The target is a bacterial nucleotidyl transferase of the AbiEii/AbiGii toxin family.

Target sequence: MQIVPLGQLYVGKICAALNRQHPRDLFDVKYLLQHEGISEKIIPGFLYCLLGSERPIFELLKPNFFDQRKAMELQFNGMTLEPFTYEEYDQTRINLIDLIKSNLTKEDKEFLLQFENATPVWKTYDYVNYPSIRWKFQNLEILKKNNPAKHSQIYMSLKDYIND

Starting minibinder: GNIYIEILEEWIKALKKYGNEKVKKFYKKKTKKVKKALYKRAAYYEANYEDFSQEEMEEISDDKDKEVELIEEIERLIQ

Predicted complex (target, then binder):
Amino acid sequence: MQIVPLGQLYVGKICAALNRQHPRDLFDVKYLLQHEGISEKIIPGFLYCLLGSERPIFELLKPNFFDQRKAMELQFNGMTLEPFTYEEYDQTRINLIDLIKSNLTKEDKEFLLQFENATPVWKTYDYVNYPSIRWKFQNLEILKKNNPAKHSQIYMSLKDYIND
Amino acid sequence: GNIYIEILEEWIKALKKYGNEKVKKFYKKKTKKVKKALYKRAAYYEANYEDFSQEEMEEISDDKDKEVELIEEIERLIQ
């Protein structure tokens, strides 16, 4: 439960920020990055999000940044003690991606590739007990079996990103 | 709608009301079949992620989170 006491709320916010890029979640992530810093407890949260997403890992790491100006106006403007501009929002999501990439160790990268290949060695990375990650692993096994060309494309995209 | 969510919710109600060994064995077989179908559907979404809008992907993800939750609950009730 090393994520639960410190990072459970923030894991959910990190995952939401990566997957749907909502301004409120990025505000919370900005606060996390500014005030908690980068700790050993946050890195497992990044990995959890990458492994458990409906999107391929490489797309989360090299995302298509959605235009969220309308969402920003509807959800956020004037609702916090501290101003949060669209420019700051945009920079925050860029910084999040850069931060994840810069904090992935060689071992983390190897595990991400193993997982995407549907051949994870769980021993060092005890993620198999998370339902969302078990489901994603089962999905990857089926994809690899039933559509190996598409699976190979997705795997090579991650491999190219990681080696770049 | 999502027919699997509706079905799984009904199965949870039945397991809570009539959770004897005969009922547990019956739903264990049904749950295995539903899990296989859901994994196959999820693999389809993975292969075709480019074909879905952001709004559609959010809906797919929300449905998956609920389906996982319901399946985990059923498996606890069957134990």

All structures and outcomes here were computed, and none has been checked by experiment.

## Candidate 1: E46Y

E46Y likely made a tighter binder than the starting design, which had no reliable predicted placement on the target. The new tyrosine, on the binder's second helix, nestled among the target's E54, R55, P56, K136, L140, L143 and I154, and both touched and hydrogen-bonded to E116. A ring suits such nonpolar surroundings, and its hydroxyl can pair with an acid that would repel glutamate, so Y46 probably supplied an anchor. This became the incumbent, the best design so far.

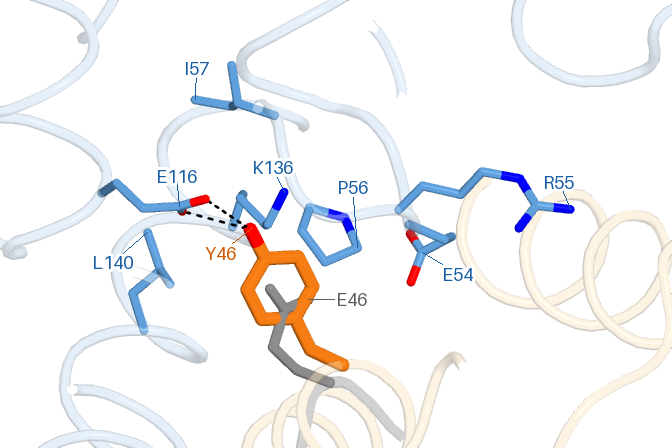
E46Y, with the old side chain in gray, the new one in orange, and target residues including P56, E116, K136 and L140 in blue. Only one of the repeated predictions is pictured each time, with dashes for its possible hydrogen bonds; the discussion ignores those that don't recur across predictions.

## Candidate 2: K40R and A47Y

With K40R and A47Y, the variant was predicted to bind far more weakly than the incumbent. On helix 2, K40 had only grazed the target's I142, while the backbone of A47 had hydrogen-bonded to the target's K150. Afterward the model could not place the binder with confidence. A tyrosine may not fit where the helix runs so close, though arginine could share the blame. Neither swap was kept.

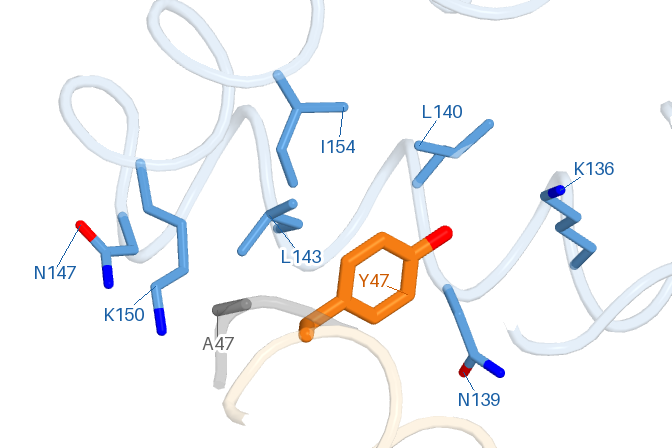
A47Y, near the target's L143, N147, K150 and I154.

## Candidate 3: Y39L and Q54D

Given Y39L and Q54D, the variant was expected to surpass the incumbent by a wide margin. On helix 2, leucine covered the same target residues as tyrosine had: W135, Q138 and I142. On helix 3, D54 stayed against the target's F66 but traded glutamine's hydrogen bonds to R55 and the N19 backbone for a salt bridge with R55.

Elsewhere, the binder's K35 reached W135, its A43 backbone hydrogen-bonded to N139, and its E58 left H22 for a salt bridge with R20. The smaller leucine may have let the helix settle while the acid matched a basic patch, but their shares could not be separated. Both were carried forward.

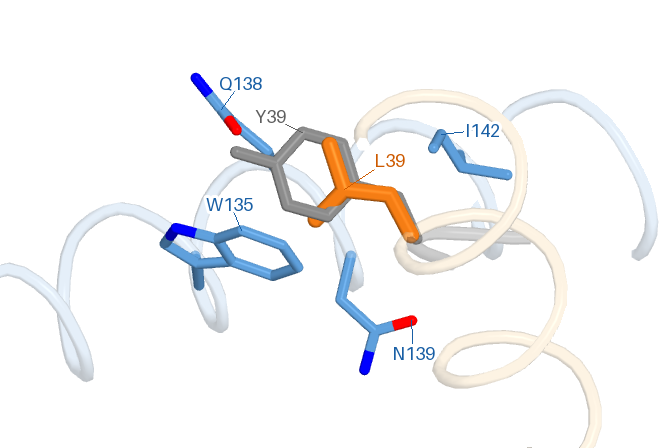
Y39L, beside the target's W135, Q138, N139 and I142.

## Candidate 4: T31Y and K40E

It would seem that T31Y and K40E left predicted affinity higher. Binder position 31 had no lasting target contact either way, while position 40 went from brushing the target's I142 to resting against it. That small change hardly explained the gain, and neither swap could be credited alone. Both joined the incumbent.

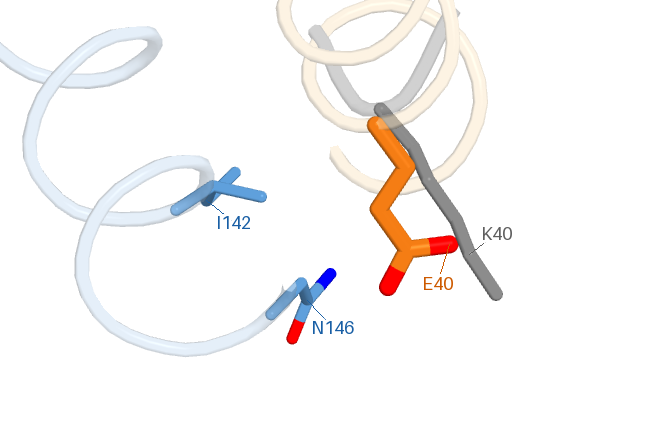
K40E, with the target's I142 and N146.

## Candidate 5: V68I

V68I likely made the binder neither tighter nor looser. Valine on helix 3 lay against the target's P131 and W135, and isoleucine added S132. The binder's K64 also picked up the target's E54, while its A47 lost K150. Either branched side chain apparently served here, and valine stayed.

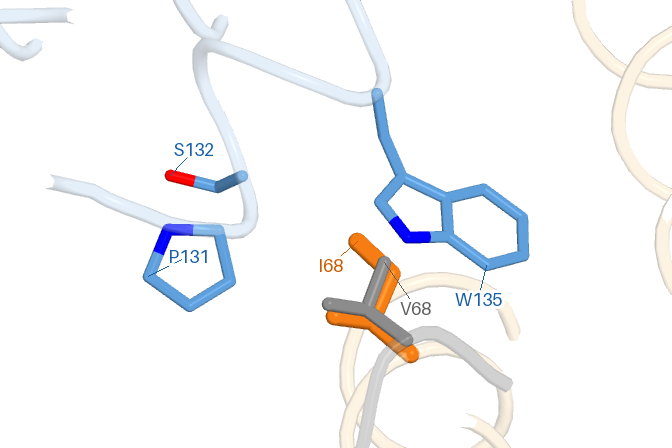
V68I, next to the target's P131, S132 and W135.

## Candidate 6: Y49W

The Y49W variant and the incumbent were predicted to bind about equally. Tyrosine on helix 2 had covered the target's P56, F58, E59 and I154. Tryptophan kept all but E59, and the binder's A47 backbone gained a hydrogen bond to K150. This largely nonpolar patch seemed to accept either ring, so Y49 remained.

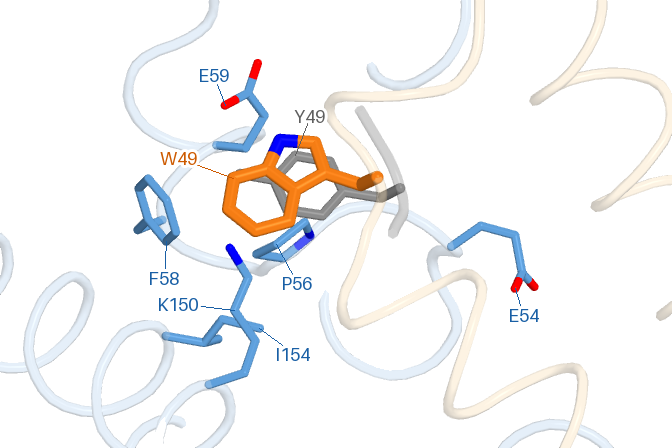
Y49W, by the target's P56, F58, E59 and I154.

## Candidate 7: D63E and E67L

Given D63E and E67L, the variant was expected to outdo the incumbent. Neither helix 3 position held a steady target contact before or after. Elsewhere, the binder's K35 gained a hydrogen bond to Q138 and its V68 reached S132, while its E40 lost I142. Glutamate favors helices more than aspartate does, and leucine removed a charge from an acidic stretch, so the benefit may have been indirect. Both swaps were kept.

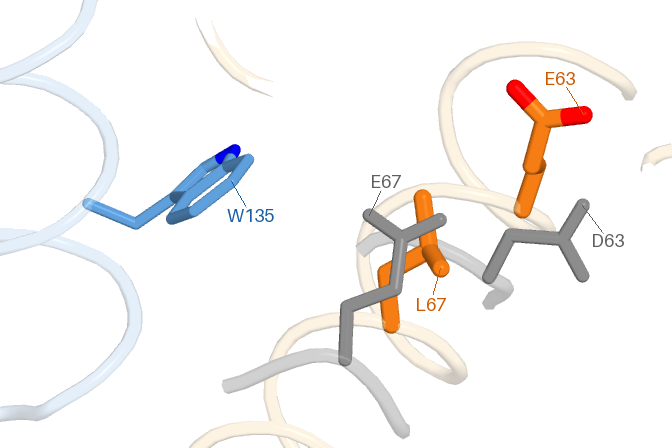
E67L and D63E, shown with the target's W135.

## Candidate 8: A42M

A42M appeared to lower the modelled affinity. Alanine on helix 2 had sat against the target's N139, whereas methionine reached to the target's E54. The binder's S61 gained a hydrogen bond to that glutamate and its F52 backbone one to R55, but I60 lost E54, K64 lost W135, and K35 lost its bond to Q138. The longer side chain probably disturbed a snug fit, and alanine stayed.

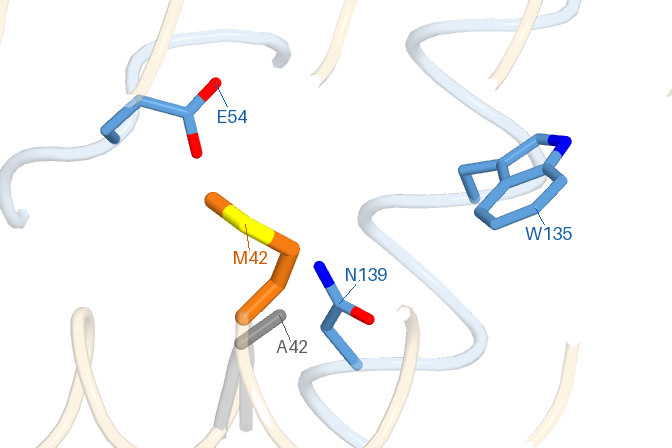
A42M, among the target's E54, W135 and N139.

## Candidate 9: A43R

A43R likely made a much looser binder. Alanine had touched the target's I142 and L143, with its backbone hydrogen-bonded to N139. Arginine still met all of them and bonded to N139, and a few contacts appeared elsewhere, but the binder's K35 lost its bond to Q138, L39 lost I142, and A42 lost N139. A long, charged side chain plausibly shifted helix 2 out of its seat. The swap was dropped.

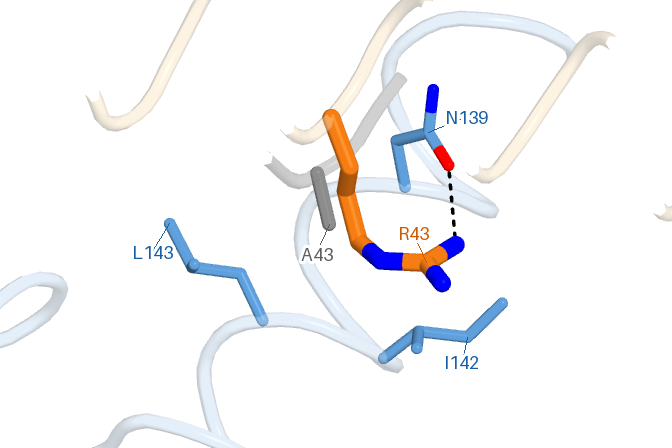
A43R, facing the target's N139, I142 and L143.

## Candidate 10: A43P and A47M

Against the incumbent, the variant with A43P and A47M was computed to bind far more weakly. The binder's A43 had met N139, I142 and L143, and its A47 had touched K150, but now no dependable binding arrangement emerged. Proline lacks the backbone NH and tends to bend a helix, while methionine adds bulk at a close approach. Either could have been responsible, and both alanines stayed.

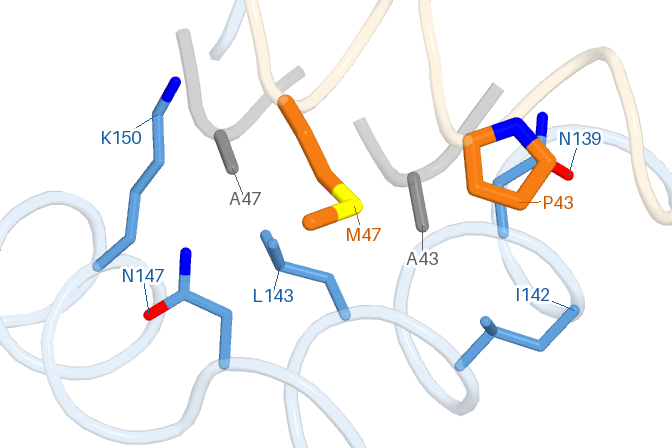
A47M and A43P, with the target's N139, I142, L143 and K150.

## Candidate 11: L39Y and E72A

Given L39Y and E72A, the variant was expected to fall far short of the incumbent. The restored tyrosine kept the target's W135 and Q138 but lost leucine's contacts with N139 and I142. On helix 3, alanine gave up glutamate's packing on P131 and its salt bridge with R134. The binder's K35 also came away from W135 and Q138. The result fitted a preference for leucine at 39, but the lost charge pair could explain it too. Neither swap was kept.

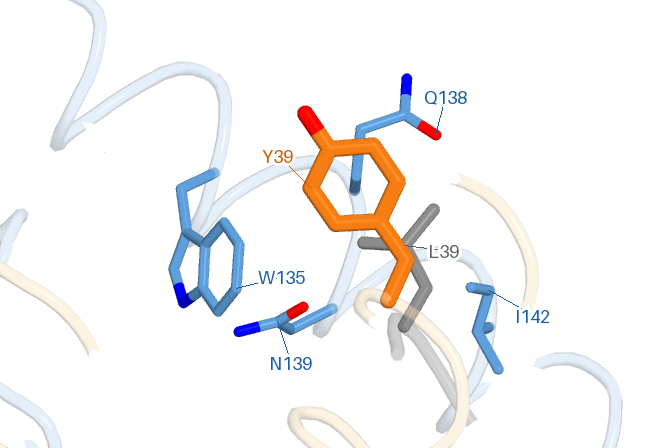
L39Y, alongside the target's W135, Q138, N139 and I142.

## Candidate 12: Y46H and K64E

Y46H and K64E seemed to leave predicted affinity much lower. Histidine hydrogen-bonded to the target's E116 and K136, but its smaller ring no longer reached E54 or R55. On helix 3, K64 had lain against the target's E54 and W135. Glutamate there hydrogen-bonded to W135 but put a negative charge beside E54. Poorer filling and repulsion were both plausible causes, and the incumbent stood.

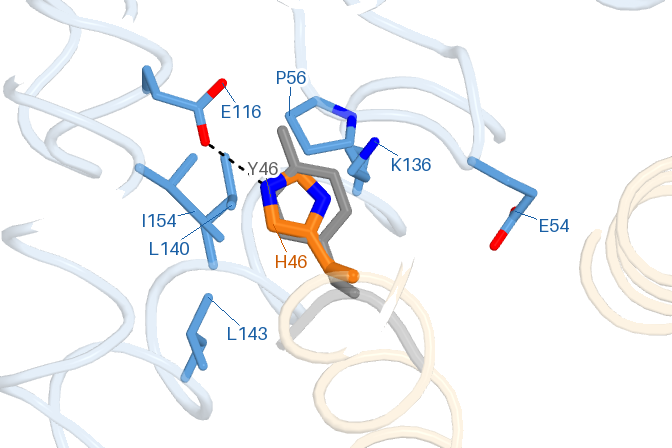
Y46H, surrounded by the target's P56, E116, K136, L140, L143 and I154.

## Candidate 13: K64L

K64L likely loosened binding a great deal. Leucine still touched the target's E54 but lost W135, and the binder's K35, A42 and I60 lost W135, N139 and E54, respectively. With no repulsion to blame, this suggested that lysine itself helped, perhaps by reaching along the tryptophan while keeping a positive charge near the acid. Lysine was retained.

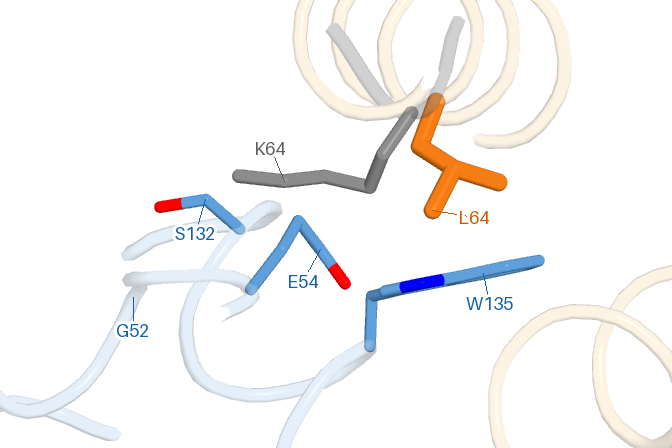
K64L, near the target's G52, E54, S132 and W135.

## Candidate 14: D54E

The D54E variant was predicted to bind about as well as the incumbent. Either acid at binder position 54 formed the salt bridge with the target's R55 and lay against F66. Charge seemed to matter more than length, and aspartate stayed.

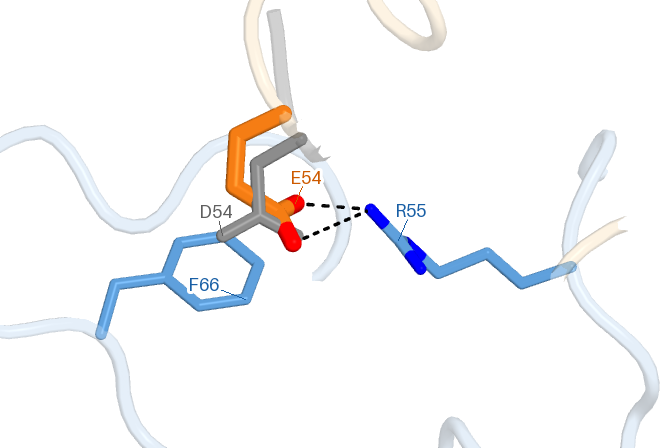
D54E, with the target's R55 and F66.

## Candidate 15: E50Y

Given E50Y, the variant was expected to roughly equal the incumbent. Glutamate on helix 2 had formed a salt bridge with the target's K150, whereas tyrosine found no steady partner, and the binder's Y46 lost L143. That bridge apparently contributed little, as is common when water competes for the charges. The swap was not adopted.

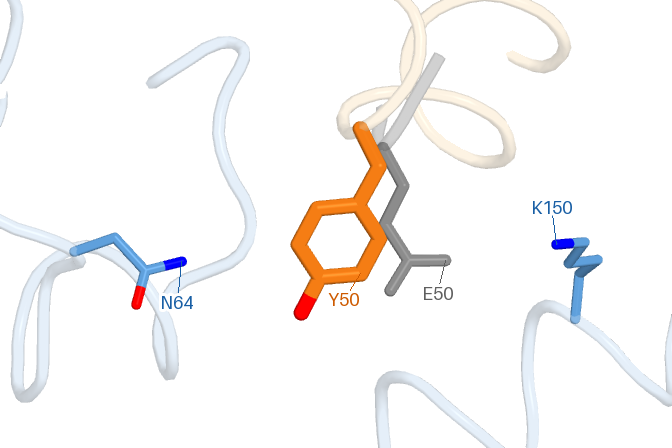
E50Y, shown with the target's N64 and K150.

## Candidate 16: K35Y

It would seem that K35Y left the computed affinity lower. Like lysine, tyrosine on helix 2 touched the target's W135 and hydrogen-bonded to Q138, and it also packed against Q138. The binder's L39 lost I142, but otherwise the contacts offered little explanation. K35 remained.

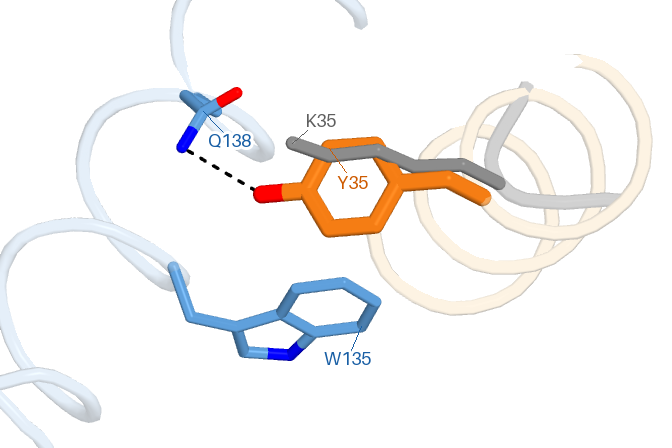
K35Y, beside the target's W135 and Q138.

## Candidate 17: V68Y and I71L

V68Y and I71L likely made a looser binder. On helix 3, tyrosine kept the target's W135 but lost valine's contacts with P131 and S132, while position 71 touched W135 either way. The binder's E72 gained W135, but L38 lost it, L39 lost I142, and I60 lost the target's E54. The ring may have been too bulky, although leucine's role was not isolated. Both swaps were dropped.

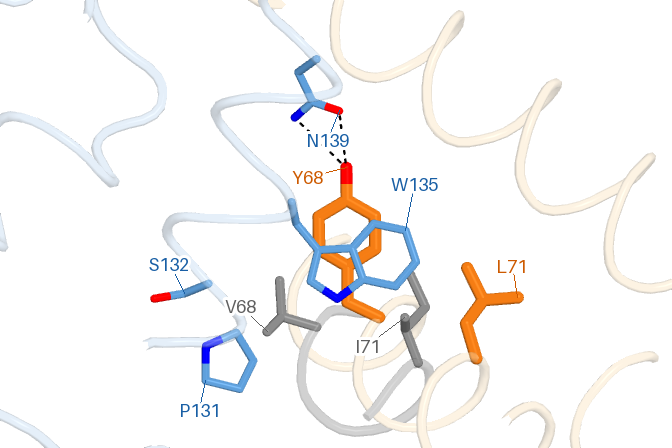
V68Y and I71L, by the target's P131, S132, W135 and N139.

## What the predictions favored

The best design was candidate 7, carrying T31Y, Y39L, K40E, E46Y, Q54D, D63E and E67L. It had a confidently modelled interface and was predicted to bind far better than the start.

Final sequence: GNIYIEILEEWIKALKKYGNEKVKKFYKKKYKKVKKALLERAAYYYANYEDFSDEEMEEISDEKDKLVELIEEIERLIQ

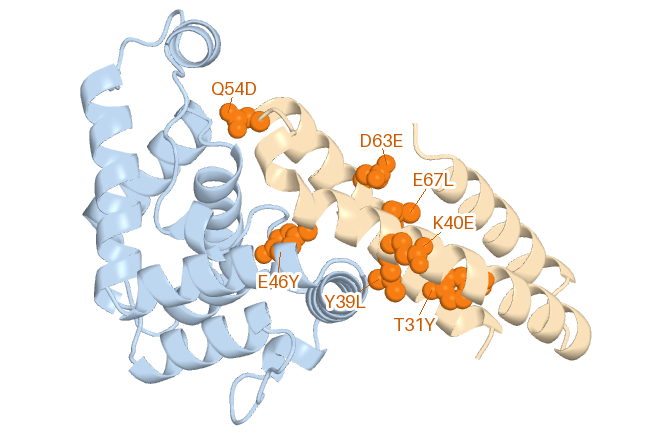
The whole final complex, with the target in pale blue, the binder in pale orange, and side chains that differ from the start as orange spheres.

The predictions favored a tyrosine anchor at binder position 46, filling the site around the target's P56, L140, L143 and I154 and bonding to E116, with another aromatic at 49 against P56 and F58. Around the target's W135, they favored aliphatic side chains at binder positions 38, 39, 68 and 71, and lysines at 35 and 64. Acids at binder positions 54, 58 and 72 paired with the target's R55, R20 and R134. Either acid served at 54, while the salt bridge from position 50 looked dispensable.

The models argued for small residues at binder positions 42 and 43, and probably 47, where helix 2 ran close to the target. Bulk or proline there, loss of the lysine at 64, and tyrosine at 35 or possibly 68 were the things to avoid.